# Mutations in a minibinder against a Pucciniales single-strand binding protein

The target is a Pucciniales protein of the single-strand binding protein family.

Target sequence: MSAPLSRGLSHTVRSSIQRNPIQTISTRNYARLTLIGNLVQDARVIERGGDKEPMVALKVATADPLGREAREAGKEPTSSFHDVLSFNAGLNKYLAEFKKGSLVHVQADVRMQPQEQNDPSNYQPAVVRLTLREINKLRNPKTE

Starting binder: SEEEMRAIALFIRLMRGLAAAYYAGATPEEFRAVYEGIRASLKENVTDPDLLETHLKSLNAQFDEKLDDIRRRQ

Predicted structure:
């Protein structure tokens, strides 16, 4: 029984690992956040000045999970609000149409932006910065 | 509704497939073939016309943007 041959995959395996999202993700550090939630306002087109293309800002609400006790008591969940920025000119034309109430599925890159520490008695925590990678509209807003 | 939730779940699964093809380095022809399969599946399985229109519009926007990006890599 001859030993199985690698199909000359040394270069292909490296390329697949480096370029295949599943293989690349498993070999590189990254931070990504996935959201399914509703826009709390219309998408906002924001001009950046100079020769920069406009960006689009989205604010997505997600329901915070309830513990068993709160759910059994009939409490409503609180919401978290996520600011997501898109610098992608191709997608921004599509995003500019998004209205308050749209149900969206978002994947965003996560960056923690440190803040200046101007007052030693008042610590400024890092701010979460979400940059759009993927978005799909799952449902239009309900009428009324 | 249960039908609406089923259609949304299908759409998420299909769009995950489009993204996977993009990140795997699909050629323009391979990427279009995946797109056409997804488009056909949505038309066959999503009966609510408003939902179908919404999902097709999203599919087309993602496809067009990613296809342009694939071509720029050449």
């Amino acid at each position: 029984m001859s030993a199985p041959l690698s199909r000359g995959l040394s270069h292909t395996v490296r390329s697949s690992i480096q370029r295949n999202p599943i293989q690349t993700i498993s070999t590189r550090n990254y931070a990504r956040l996935t959201l399914i939630g509703n826009l709390v306002q219309d998408a906002r087109v924001i001009e950046r000045g100079g020769d920069k293309e406009p960006m689009v800002a989205l604010k997505v609400a997600t329901a915070d999970p309830l513990g068993r006790e709160a759910r059994e008591a009939g409490k409503e969940p609180t919401s978290s609000f996520h600011d997501v920025l898109s610098f992608n000119a191709g997608l921004n034309k599509y995003l500019a149409e998004f209205k308050k109430g749209s149900l969206v599925h978002v994947q965003a890159d996560v960056r923690m932006q440190p803040q200046e520490q101007n007052d030693p008695s008042n610590y400024q925590p890092a701010v979460v910065r979400l940059t759009l990678r993927e978005i799909n509209k799952l449902r239009n807003p309900k009428t009324e | 509704s249960e039908e609406e939730m089923r259609a949304i779940a299908l759409f998420i699964r299909l769009m995950r497939g489009l993204a996977a093809a993009y990140y795997a380095g699909a050629t323009p022809e391979e990427f279009r073939a995946v797109y056409e399969g997804i488009r056909a599946s949505l038309k066959e399985n999503v009966t609510d016309p408003d939902l179908l229109e919404t999902h097709l519009k999203s599919l087309n926007a993602q496809f067009d943007e990613k296809l342009d990006d694939i071509r720029r890599r050449q």

All structures and changes in binding described here are computed predictions, and none has been checked by measurement.

## S58V

S58V, in binder helix 3, ranks far worse than the starting design. The serine hydrogen-bonds to target Y94 and N136, whereas the mutant has no reliably predicted binding mode. Valine is similar in size but lacks a hydroxyl, which suggests that this site needs a hydrogen-bonding side chain.

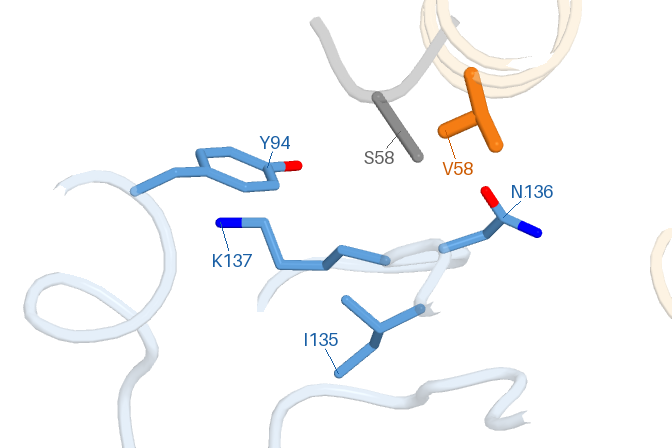
S58V near target Y94, I135, N136 and K137, with the old side chain in gray, the new one in orange and target residues in blue. The close-ups each come from a single predicted structure, whose polar contacts are dashed; only those that persist from model to model count as bonds in the text.

## I8K, Q62I and E65D

Together, I8K in helix 1 and Q62I and E65D in helix 3 are predicted to be strongly deleterious. In the starting binder, I8 rests against target L138, Q62 hydrogen-bonds to the backbone of target I135, and E65 hydrogen-bonds to target N88 while touching G90 and L91. The mutant cannot be placed with confidence. Adding charge beside a leucine, removing an amide and shortening an acid could each contribute.

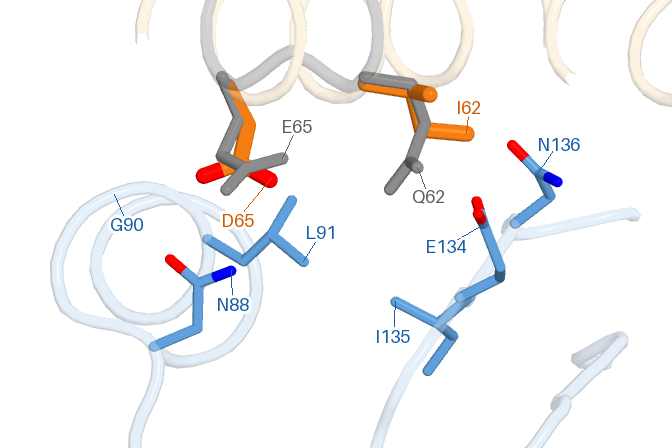
Q62I and E65D overlaid on the earlier pose, near target N88, G90, L91 and I135.

## N60D

N60D, in helix 3, is predicted to be neutral and is not kept. The pose shifts, but neither side chain makes a lasting contact with the target, which may explain why the added charge is tolerated.

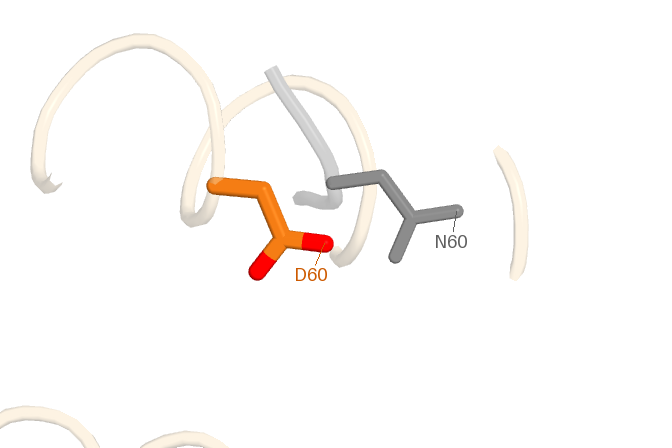
N60D, with no target residue close enough to be drawn.

## E4I, F11N and A24S

The helix 1 mutant combining E4I, F11N and A24S ranks far worse. Binder E4 forms a salt bridge with target R139, which isoleucine only grazes in the shifted pose. Binder F11 lies against target N136 and L138, and asparagine retains only L138. Position 24 has no stable contact in either form. The lost charge pair and reduced packing are both plausible causes.

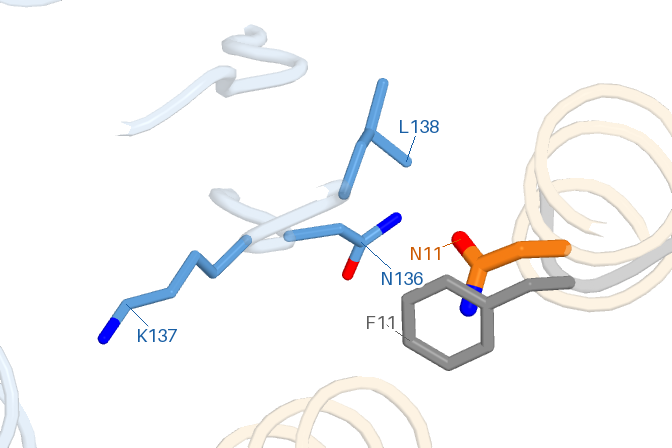
F11N beside target N136, K137 and L138.

## E4L, I8Y and H55F

A large deleterious effect is predicted for E4L and I8Y in helix 1 combined with H55F in helix 3. No dependable pose emerges. Leucine cannot keep the salt bridge to target R139, and phenylalanine cannot reproduce the hydrogen bond from binder H55 to the target L138 backbone. Tyrosine may also crowd L138, although the effects cannot be separated.

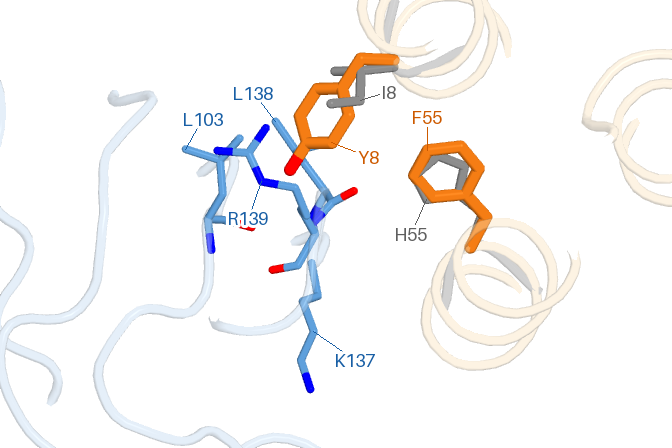
I8Y and H55F overlaid on the earlier pose, near target L103, K137, L138 and R139.

## F11L, Y23R and T54I

With F11L and Y23R in helix 1 and T54I in helix 3, the mutant ranks better and becomes the running best. Binder T54 touches target K137 and hydrogen-bonds to N140; isoleucine gives up that bond but packs against K137, R139 and N140. The pose shifts, and binder I12 gains contact with target H105.

Meanwhile, binder L11 only brushes target N136 to L138, and R23 loses the tyrosine's hydrogen bond to target E134 with no stable replacement. Broader packing may outweigh these losses, but no single mutation can be credited.

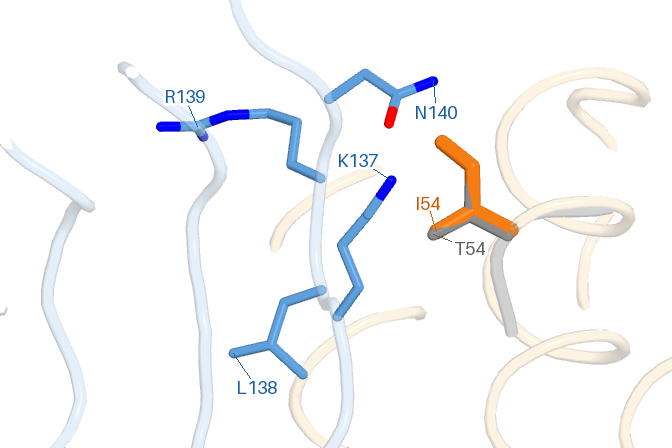
T54I near target K137, L138, R139 and N140, with the old binder overlaid on the new pose.

## L10A

L10A, in helix 1, ranks far below the running best. The leucine has no persistent contact with the target, yet the mutant's placement becomes uncertain. Interface contacts do not explain this result; the leucine may support the binder's own fold.

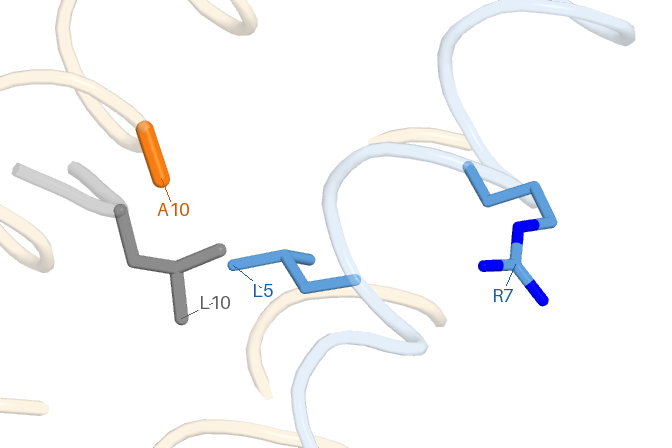
L10A with target L5 and R7.

## E4R

Reversing a helix 1 charge with E4R is predicted to be strongly deleterious. The glutamate lies against target R139 and forms a salt bridge with it, while the mutant yields no trustworthy complex. Arginine probably turns attraction into repulsion, consistent with the poor ranking of the earlier mutants that remove this acid.

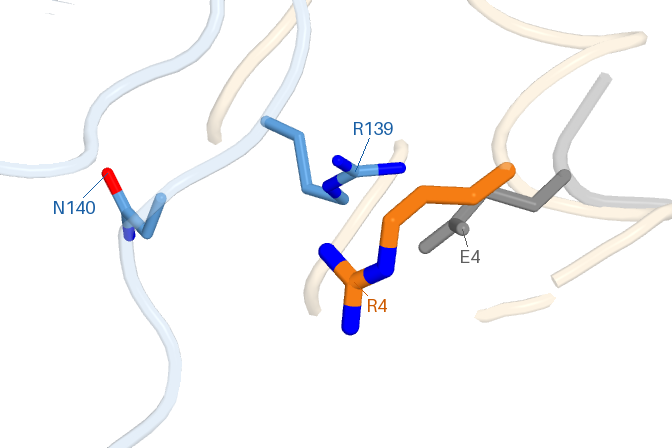
E4R overlaid on the earlier pose, near target R139 and N140.

## Q62A

Q62A, in helix 3, ranks worse. Alanine cannot make the glutamine's hydrogen bond to the target I135 backbone and finds no other steady partner. The pose shifts, and binder S58 also loses its bond to target Y94, suggesting that the amide helps hold the helix in place.

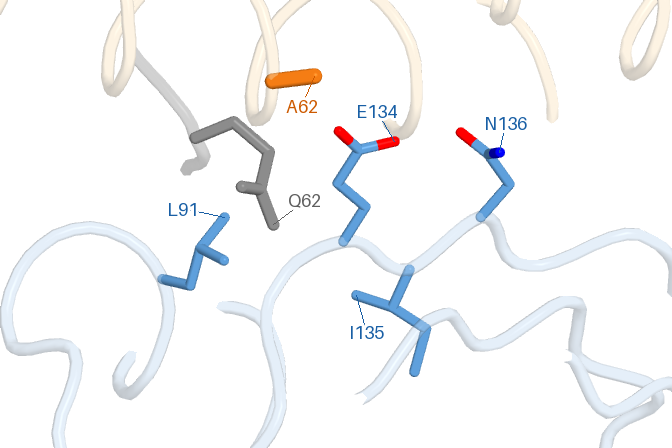
Q62A near target L91, E134, I135 and N136.

## A19E

The helix 1 mutation A19E is predicted to be deleterious. Alanine only skims target E134. In a shifted pose, glutamate gains a salt bridge to target R32 and a hydrogen bond to Q107, but also presses against the like-charged E134. That repulsion, or the displacement, may cost more than the new bonds provide.

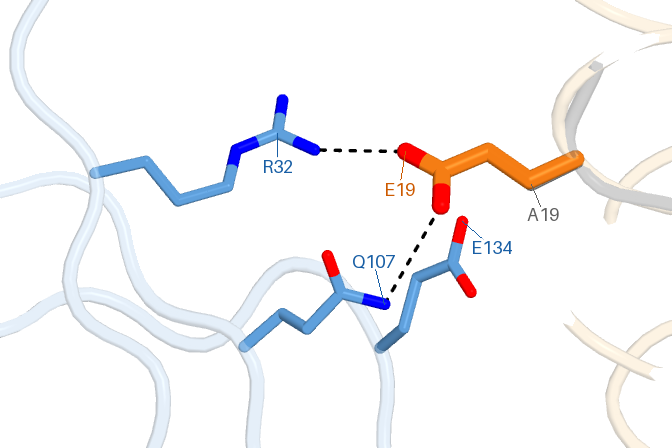
A19E near target R32, Q107 and E134, with the old binder overlaid on the new pose.

## L10F, L14F and L51F

Combining L10F and L14F in helix 1 with L51F in helix 3 gives a mutant that ranks far worse. Binder L10 has no stable target contact, while L14 and L51 lightly touch target L9 and L138, respectively. These marginal contacts do not explain why the predicted complex becomes unreliable, though the larger rings may disturb the binder's own packing.

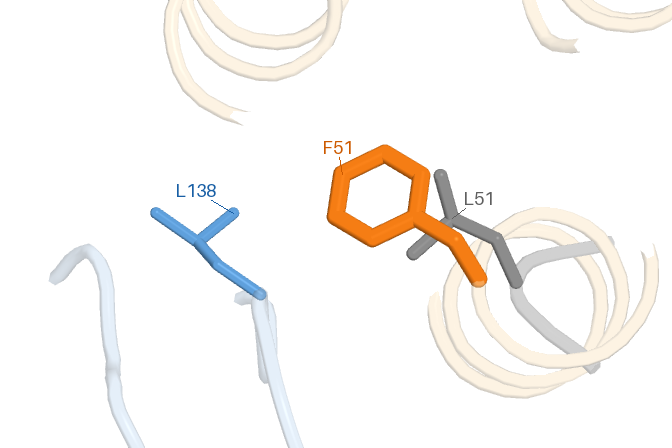
L51F beside target L138.

## Q62N

Q62N, in helix 3, is predicted to be beneficial and is carried into the running best. Asparagine preserves the hydrogen bond to the target I135 backbone and adds one to N136. Binder E65 also gains contact with target G90. Taken with Q62A, this suggests that the amide matters and fits better on a shorter side chain.

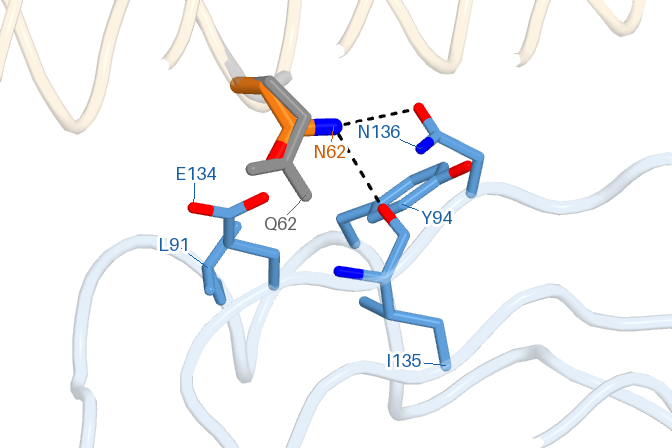
Q62N near target L91, Y94, E134, I135 and N136.

## H55V, K57V and E65N

The helix 3 mutant H55V, K57V and E65N ranks far worse, and its position on the target is unresolved. Valine cannot replace the hydrogen bond from binder H55 to the target L138 backbone. The shorter, uncharged N65 may not preserve the glutamate's contacts with target N88, G90 and L91. Binder K57 has only a glancing contact with target Y94 to lose, but the individual effects are unknown.

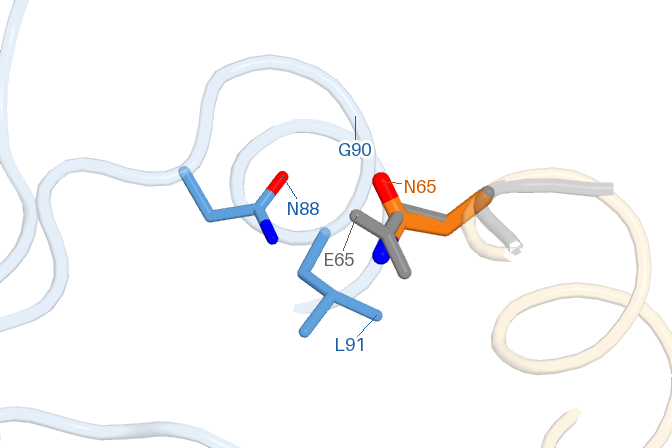
E65N overlaid on the earlier pose, near target N88, G90 and L91.

## I54T, S58N and N62H

I54T, S58N and N62H, all in helix 3, are jointly predicted to be strongly deleterious. In the running best, I54 packs against target K137, R139 and N140, S58 bonds to target Y94 and touches N136, and N62 bonds to target I135 and N136. Changing them all leaves no credible pose and does not reveal which mutation is responsible.

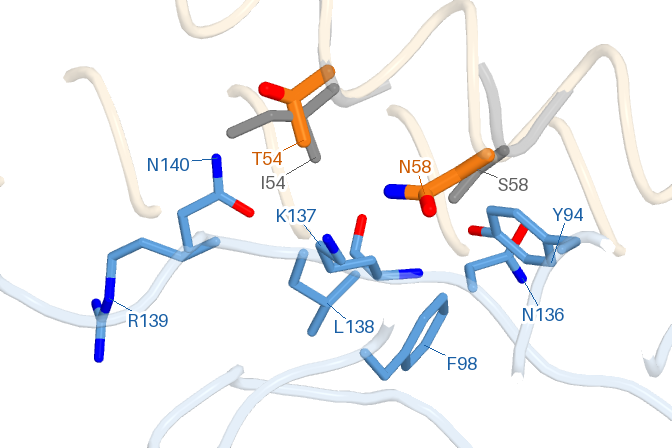
I54T and S58N overlaid on the earlier pose, near target Y94, N136, K137, R139 and N140.

## S58N

On its own, S58N ranks better and joins the running best. Serine hydrogen-bonds to target Y94 and touches N136; asparagine packs against and hydrogen-bonds to both, and also bonds to the target K137 backbone. Elsewhere, binder K57 gains a salt bridge to target E97 and binder R23 is no longer close to the like-charged target R32, although binder N62 loses its bond to N136.

The richer hydrogen bonding probably drives the gain. The previous mutant's poor ranking therefore points to I54T, N62H or the combination of mutations.

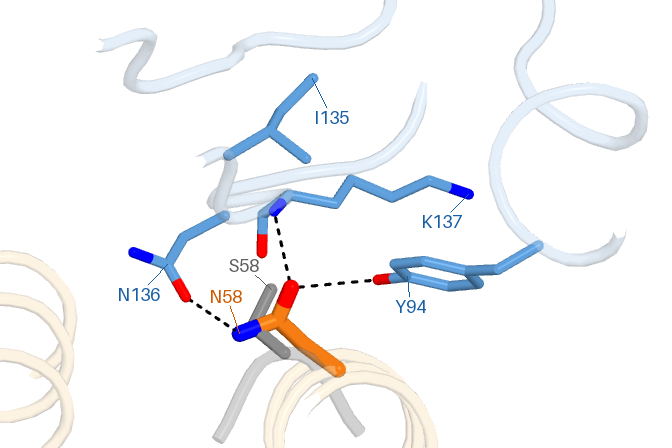
S58N near target Y94, I135, N136 and K137.

## N58F

At the same helix 3 position, N58F ranks far worse, with no well-defined complex. Phenylalanine cannot make the asparagine's hydrogen bonds to target Y94, N136 and K137, and may be too bulky. As with valine, a nonpolar side chain appears unsuited to this site.

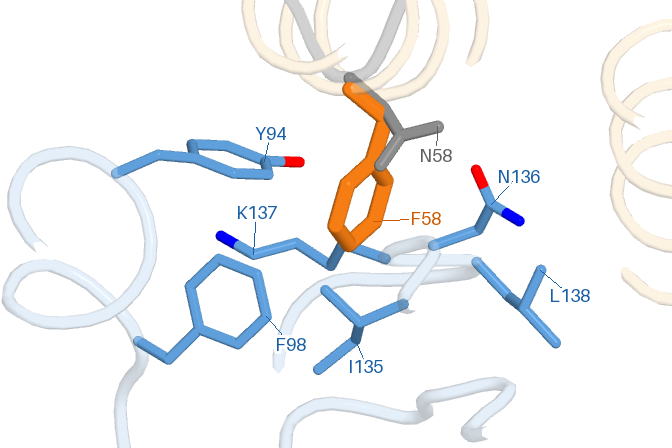
N58F overlaid on the earlier pose, near target Y94, F98, N136 and K137.

## Final design

The best design overall carries F11L, Y23R, T54I, S58N and Q62N. It ranks far better than the starting binder, and its interface is predicted with confidence.

Final binder: SEEEMRAIALLIRLMRGLAAAYRAGATPEEFRAVYEGIRASLKENVTDPDLLEIHLKNLNANFDEKLDDIRRRQ

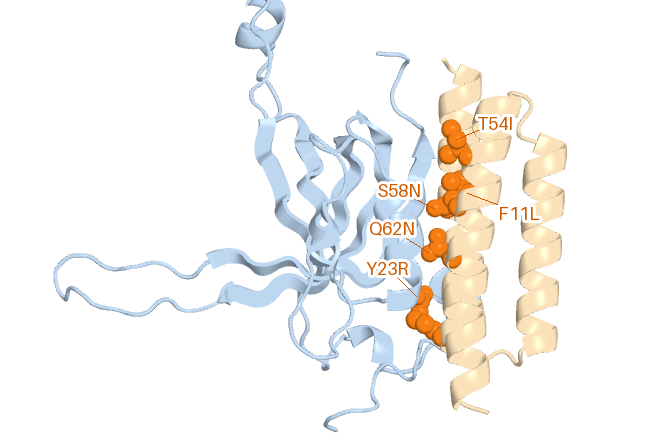
The final complex, with the target in pale blue, the binder in pale orange and side chains that differ from the start as orange spheres.

## What the target wants from a binder

The predictions favor a binder whose helices 1 and 3 cover the target strand from E134 to R139, with helix 3 also meeting the target helix that carries Y94. The clearest preferences are polar. Asparagine is favored at binder position 58, bonding to target Y94, N136 and the K137 backbone, and at position 62, bonding to the I135 backbone. Glutamate is favored at position 4, opposite target R139.

Other features of the final model are not tested individually. Binder I8, I12 and M15 supply nonpolar packing across target L138, H105 and N136, as I54 does across K137, R139 and N140, and A61 against Y94. Binder H55 hydrogen-bonds to the target L138 backbone and E65 to target N88, while binder R23 and K57 pair with target E134 and E97, respectively.

The predictions disfavor nonpolar side chains at binder positions 58 and 62, a positive charge at position 4 and an acid at position 19 beside target E134. They also favor keeping binder L10, even though it makes no lasting contact with the target.